# Substitutions in a minibinder against a DUF427 protein

The target was a DUF427 domain-containing protein from a Rhodospirillaceae bacterium.

Target sequence: MSNKSPGFERKPDYPLSISKADGRVQVMYRGEKLAESTRALRMTESTYDPVFYIPKGDVRLELLEATDHSTHCPFKGDASYWSIASGGATAVNAVWAYETPYDEVAEITGALAFYASKVDAIEFDAN

Starting binder sequence: MSEEERREEIRELLFELAEDIEFMMQNYAARVRASMLRYFARNPGDDERLLRYLGRVARTVEEPSLKRLVEKIMRLVQ

All structures were computer models, and every effect on binding was predicted from them rather than measured.

## F to D at position 23, M to Y at 24, E to K at 48

In the binder's first helix, F23 rested against target R10, K11 and F75, and M24 against target P74 and F75. E48, in the third helix, had no regular partner on the target.

The candidate underperformed the starting design in silico, and its placement on the target was uncertain. Trading an aromatic ring for a small acid probably cost nonpolar packing, though the three effects could not be separated.

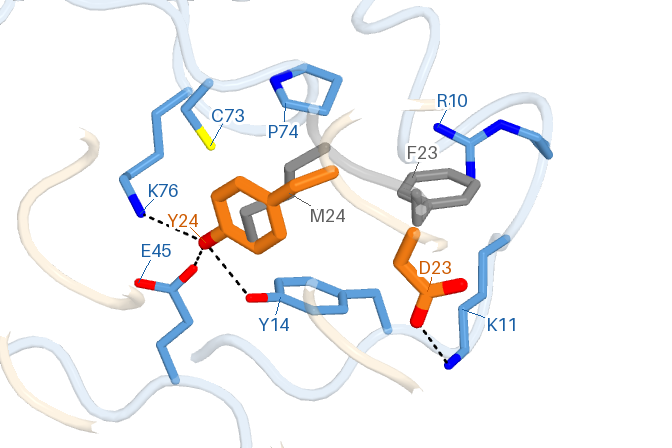
F to D at position 23 and M to Y at 24 near target R10, K11 and P74, with old side chains gray, new ones orange and target residues blue. Dashes in these pictures mark polar contacts in a single prediction; the text counts only contacts that most of the models share.

## L to M at position 13, E to Q at 16, E to D at 63

Binder L13 made no lasting contact, while E16, in the same helix, hydrogen-bonded to target S46 and T47. The binder's loop residue E63 lay against target C73 and formed a salt bridge with K76.

In silico, this combination underperformed the running best, yielding no reliable bound structure. The shorter aspartate may have struggled to reach target K76.

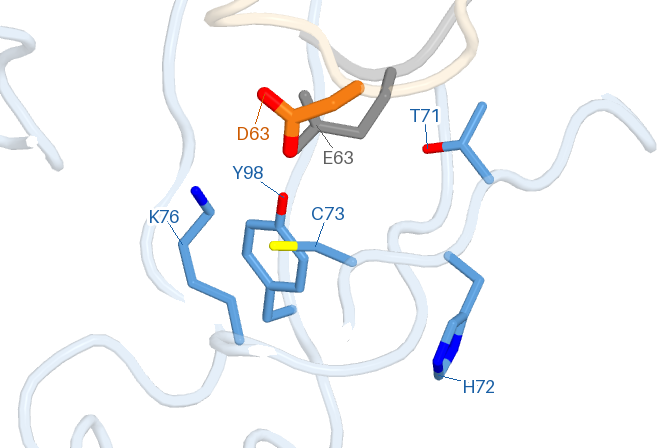
E to D at position 63, beside target C73 and K76.

## M to I at position 24

This candidate changed only the binder methionine that sat against target P74 and F75.

It underperformed in silico and could not be positioned with confidence. Both residues are hydrophobic, so shape was the likely issue: methionine can bend around rings, whereas isoleucine is shorter and branches next to the backbone.

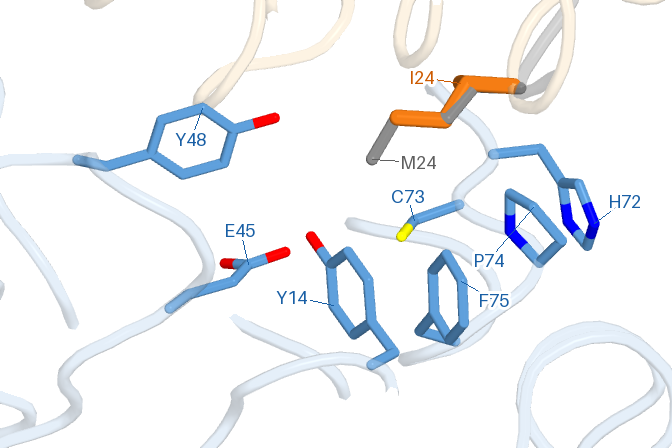
M to I at position 24, with target Y14, P74 and F75.

## E to N at position 63, L to F at 69, E to L at 71

Binder E63 paired with target K76. In the binder's fourth helix, L69 leaned on target Y48 and E71 grazed target S117.

Together the substitutions underperformed in silico, leaving the binding geometry unresolved. Neutral asparagine cannot form a salt bridge, but the bulkier phenylalanine or the new leucine could also have contributed.

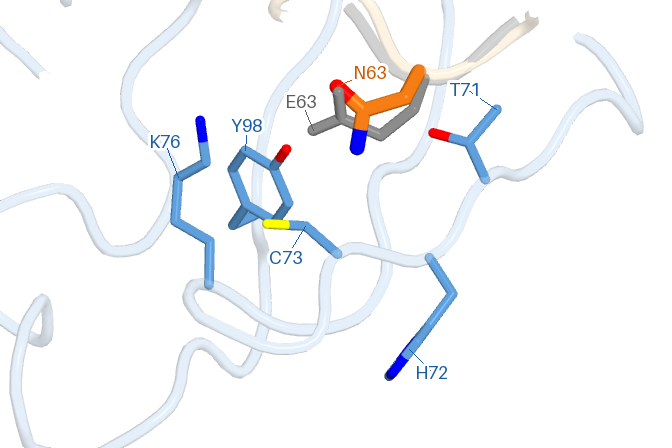
E to N at position 63, near target H72, C73 and K76.

## S to A at position 65

S65, early in the binder's fourth helix, hydrogen-bonded to target E45 and K76 and touched Y48.

Alanine underperformed serine in silico, and no dependable complex emerged. Since the two differ only by a hydroxyl, that group probably helped seat the helix against the target's charged pair.

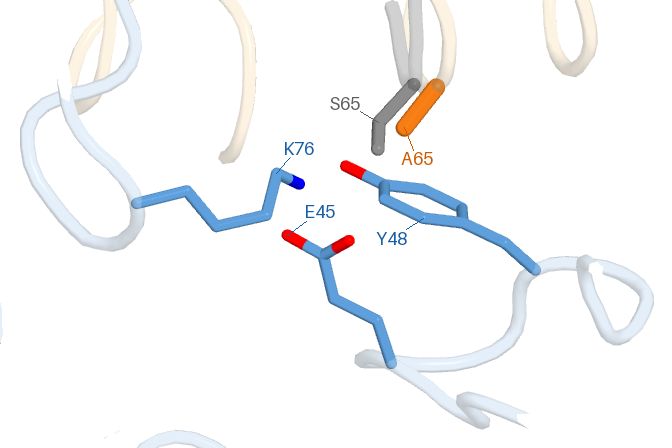
S to A at position 65, among target E45, Y48 and K76.

## E to Q at position 16, S to W at 65, K to D at 67

Binder E16 bonded to target S46 and T47, binder S65 to target E45 and K76, and binder K67 lay along target Y115.

This candidate underperformed by a wide margin in silico, with no trustworthy placement. Tryptophan plausibly overfilled the serine's space, although it was not tested alone.

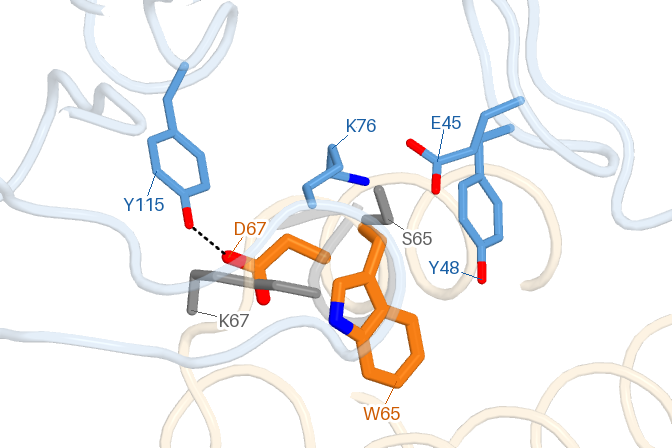
S to W at position 65 and K to D at 67, with target E45, Y48, K76 and Y115.

## Q to N at position 26, E to V at 63, R to Q at 75

Of these binder residues, Q26 brushed target R10 from a loop, E63 engaged target C73 and K76, and R75 in the fourth helix had no consistent contact.

The trio underperformed in silico, so the starting design remained the running best. The new contacts were uncertain, but valine's inability to pair with target K76 offered one explanation.

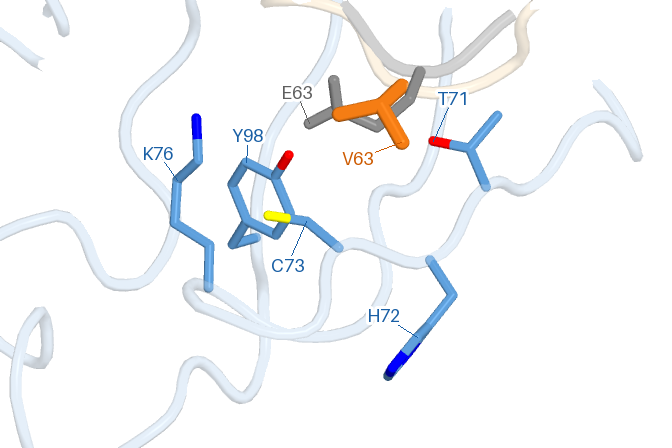
E to V at position 63, next to target C73 and K76.

## E to D at position 16

This substitution shortened the first-helix acid that hydrogen-bonded to target S46 and T47, while preserving its charge.

The candidate outperformed the running best in silico and took its place. Binder D16 still touched target T47 but made neither hydrogen bond. Instead, binder D20 gained a bond to target S46, and binder K72 settled against target D49. The shorter side chain may have let the rest of the interface fit more comfortably.

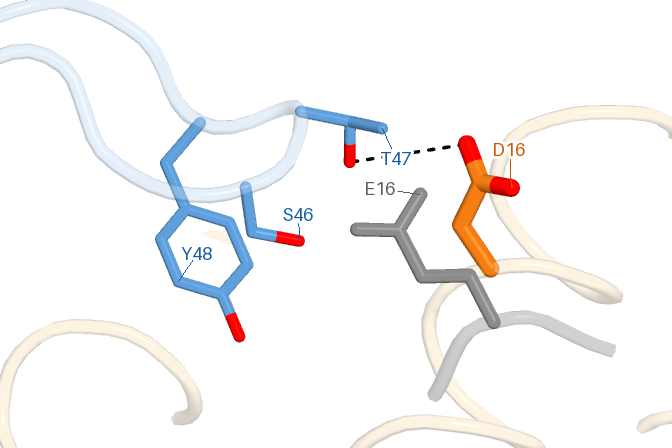
E to D at position 16, alongside target S46, T47 and Y48.

## E to K at position 63

In the running best, binder E63 touched target C73 and bridged to K76, but also sat near the like-charged target E45.

Reversing its charge produced a candidate that underperformed in silico. The binder adopted a different orientation, in which K63 found no stable partner. Attraction to target K76 apparently mattered more than repulsion from E45, consistent with the earlier combinations that altered this glutamate.

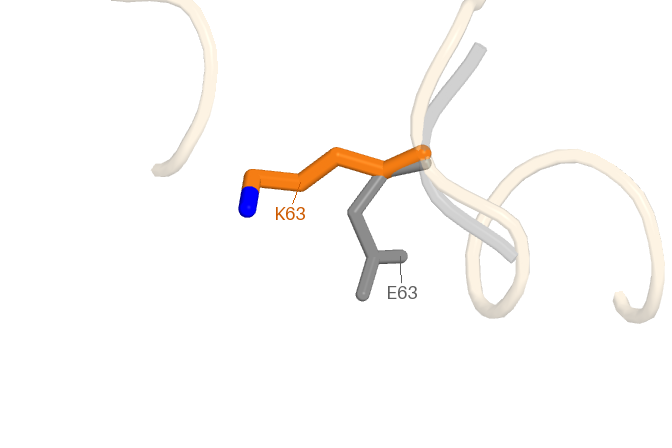
E to K at position 63, with the old binder overlaid on the new orientation and no target residue near enough to draw.

## E to S at position 62

The binder's loop residue E62 only skimmed target H69, S70, T71, Y81 and Y115.

With serine there, the design underperformed in silico. S62 kept faint contact with target T71 and Y81, while binder K72 lost its packing against target D49. These small shifts did not clearly explain the result.

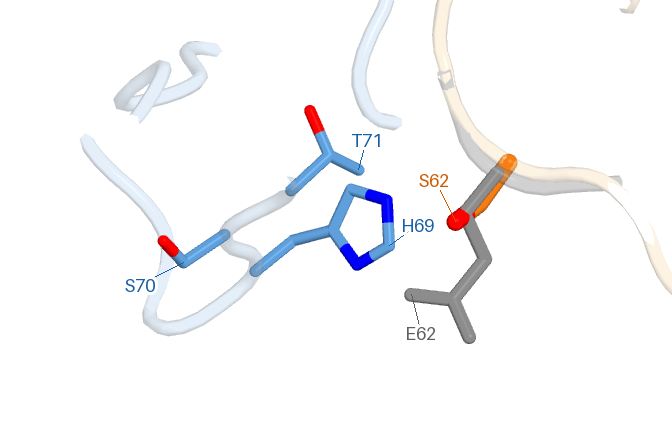
E to S at position 62, near target H69, S70 and T71.

## E to L at position 19

E19, on the binder's first helix, formed a salt bridge with target K11.

Leucine underperformed heavily in silico, and the binder's location became uncertain. A nonpolar side chain cannot offset a lysine's charge, so the lost pairing was a likely cause.

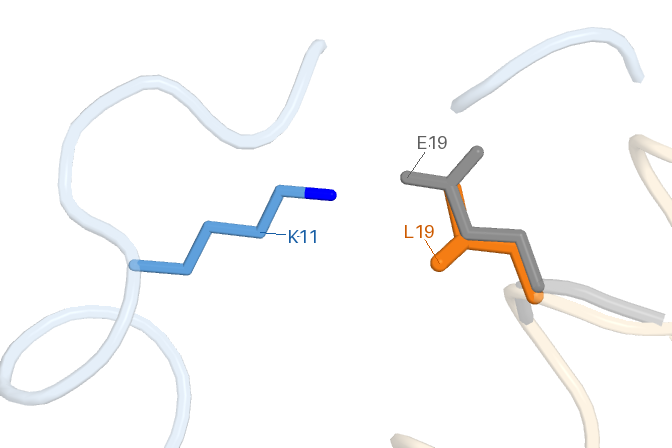
E to L at position 19, with target K11.

## F to Y at position 23

Tyrosine added a hydroxyl to the binder ring that nestled against target R10, K11 and F75.

The substitution underperformed in silico. Y23 gained a backbone hydrogen bond with target R10 and a hydrogen bond to K11, but retained packing only against K11. The new bonds, which would compete with water, probably did not repay the lost nonpolar contact.

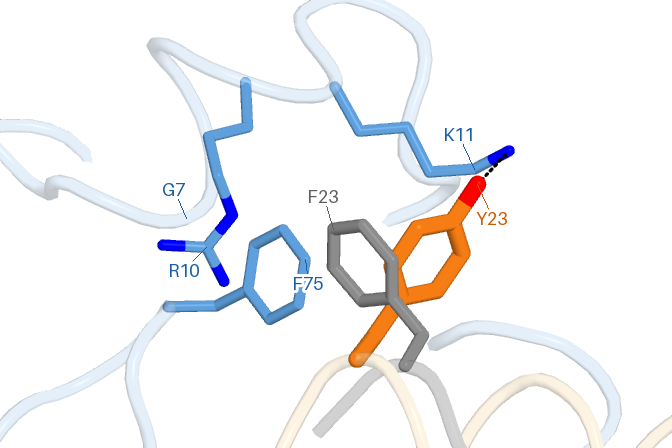
F to Y at position 23, amid target G7, R10, K11 and F75.

## R to M at position 33

R33 belonged to the binder's second helix and had no persistent contact with the target.

Methionine outperformed arginine in silico and was carried forward with D16. M33 made no persistent contact either, so the interface did not explain the gain. An effect on the binder's own fold or charge was possible.

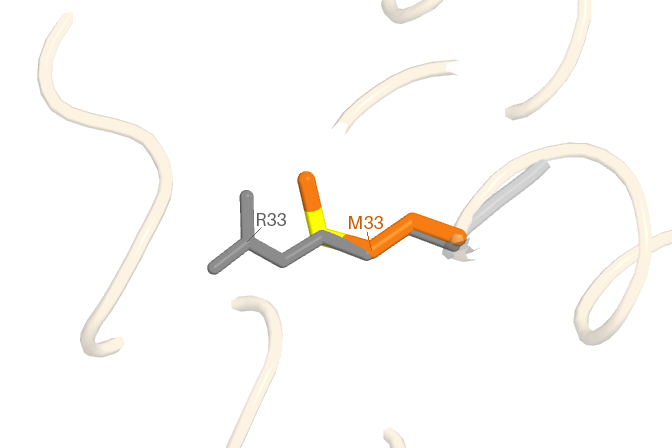
R to M at position 33, with no target residue close enough to show.

## V to K at position 61, E to M at 62, K to R at 72

In the binder's loop, V61 had no regular target partner and E62 now rested on target T71. Binder K72, in the fourth helix, formed a salt bridge with target D49.

In silico, the candidate outperformed the running best, and all three substitutions were kept. K61 hydrogen-bonded to the backbone of target S70 and lay against T71, M62 grazed target T71 and Y81, and R72 preserved the salt bridge. Binder E71 gained a bond to target S117, while binder D16 lost its packing on target T47. Lysine's reach plausibly extended the interface, but no substitution could be credited individually.

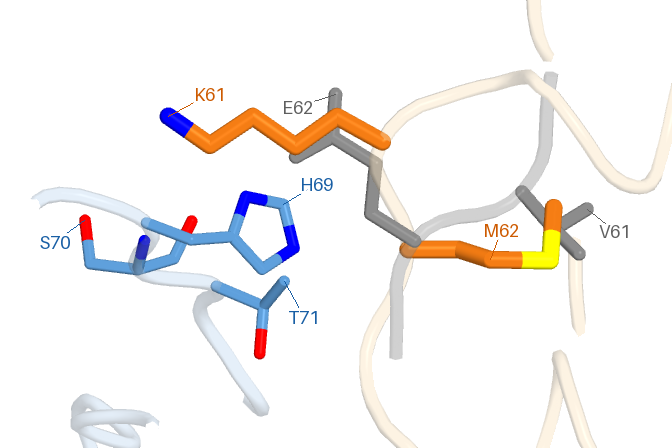
V to K at position 61 and E to M at 62, beside target H69, S70 and T71.

## M to I at position 24, S to H at 65, R to D at 72

Binder M24 touched target Y14, P74 and F75, binder S65 bonded to target E45 and K76, and binder R72 paired with target D49.

This set underperformed in silico. I24 exchanged target Y14 for C73, H65 touched target E45 and Y48 without the serine's bonds, and D72 lost the salt bridge. Binder L13 and F23 picked up packing on target Y48 and Y14, respectively, but F23 left target R10, and hydrogen bonds to target Y48 and P50 disappeared. Lost polar pairing, including an acid placed near target D49, probably contributed.

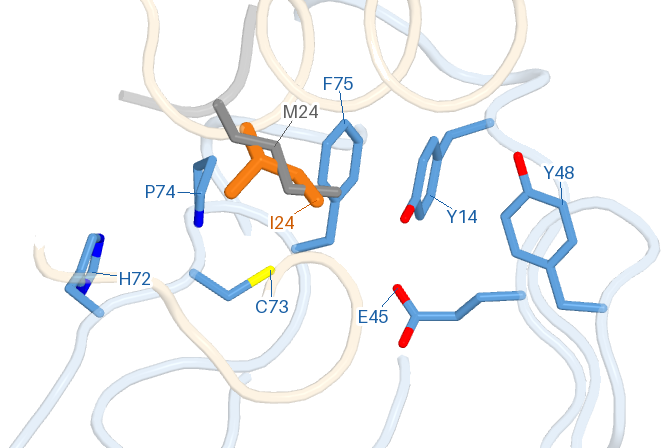
M to I at position 24, near target Y14, C73, P74 and F75.

## S to I at position 65

Here the binder serine that bonded to target E45 and K76 was replaced by a branched hydrocarbon side chain.

The result underperformed severely in silico. I65 retained only the contact with target Y48. Binder D20 also lost its bond to target S46, and binder R72 its bridge to target D49. Nonpolar bulk beside two charges seemed to disturb the wider interface.

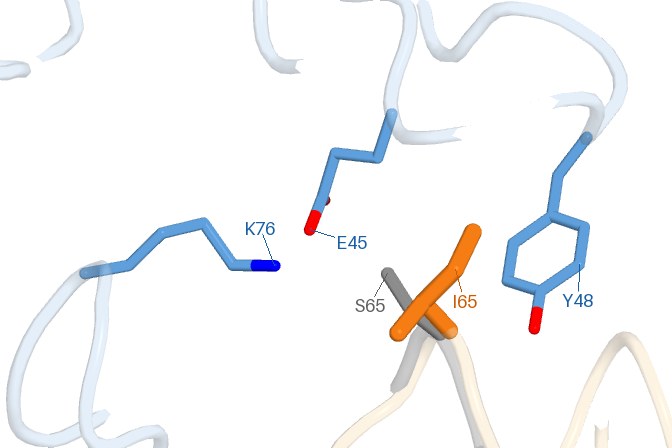
S to I at position 65, with target E45, Y48 and K76.

## P to W at position 64

P64 began the binder's fourth helix and sat against target W96 and Y115.

Tryptophan greatly underperformed proline in silico, giving no credible bound arrangement. Proline is compact, suits the start of a helix and stacks well on aromatic rings, so its replacement may have both crowded the site and loosened the backbone.

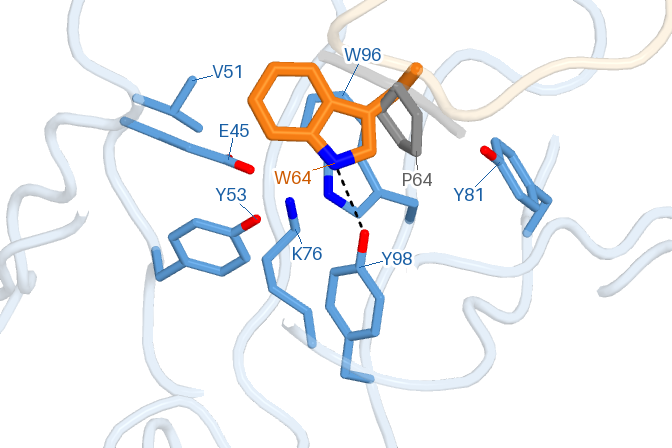
P to W at position 64, near target V51, Y81, W96 and Y98.

## L to V at position 69

Valine trimmed the fourth-helix side chain that leaned on target Y48.

The candidate roughly matched the running best in silico and was not adopted. V69 still touched target Y48. Binder S65 lost that contact and both hydrogen bonds, merely resting against target E45, while binder D16 bonded to target T47 and binder E19 bridged to target K11. The gains may have balanced the losses, suggesting that the serine's bonds were not indispensable in every setting.

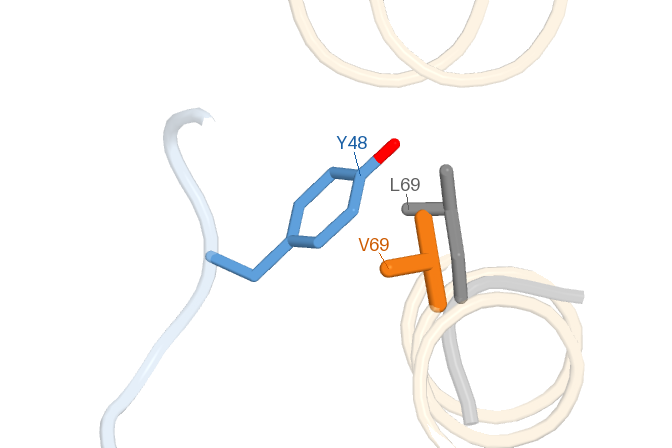
L to V at position 69, beside target Y48.

## The resulting design

Best sequence overall: MSEEERREEIRELLFDLAEDIEFMMQNYAARVMASMLRYFARNPGDDERLLRYLGRVARTKMEPSLKRLVERIMRLVQ

This design carried E to D at position 16, R to M at 33, V to K at 61, E to M at 62 and K to R at 72. It far outperformed the starting design in silico, and its interface was predicted with confidence.

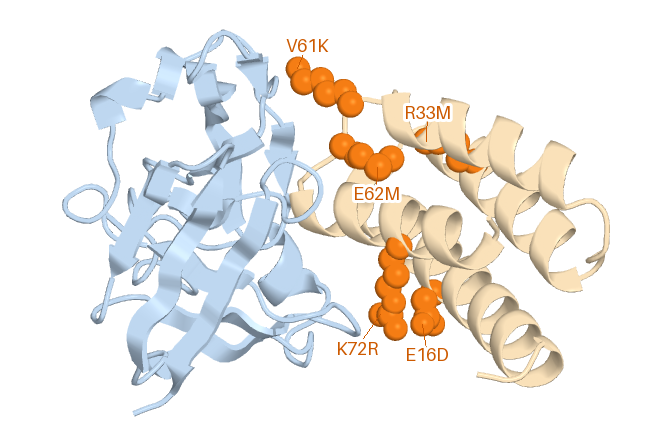
The whole final complex, with the target pale blue, the binder pale orange and side chains that differ from the start as orange spheres.

## What the predictions favored

On the binder's first helix, the predictions favored phenylalanine at 23 and flexible methionine at 24, covering the target surface around R10, K11, Y14, P74 and F75. Binder D20 supplied hydrogen bonds to target S46 and Y48, and Q26, just past the helix, bonded to target R10. A short acid was preferred at 16, and glutamate over leucine at 19, although its salt bridge did not appear in every model.

In the binder's loop and fourth helix, they favored glutamate at 63 for target K76, compact proline at 64 for target W96 and Y115, and small, polar serine at 65 for target E45 and K76. Position 69 accepted leucine or valine against target Y48. Long, charged binder side chains surrounded these residues: K61 reached target S70, K67 and R68 lay on target Y115, E71 bonded to target S117, and R72 paired with target D49. R68 also bonded to the target backbone, but was never varied.

The substitutions most clearly to avoid, by predicted binding, were bulk at 64, hydrophobic bulk at 65 and a nonpolar residue at 19. Charge reversal at 63 and serine at 62 were also disfavored, as were the seemingly mild changes to tyrosine at 23, isoleucine at 24 and alanine at 65.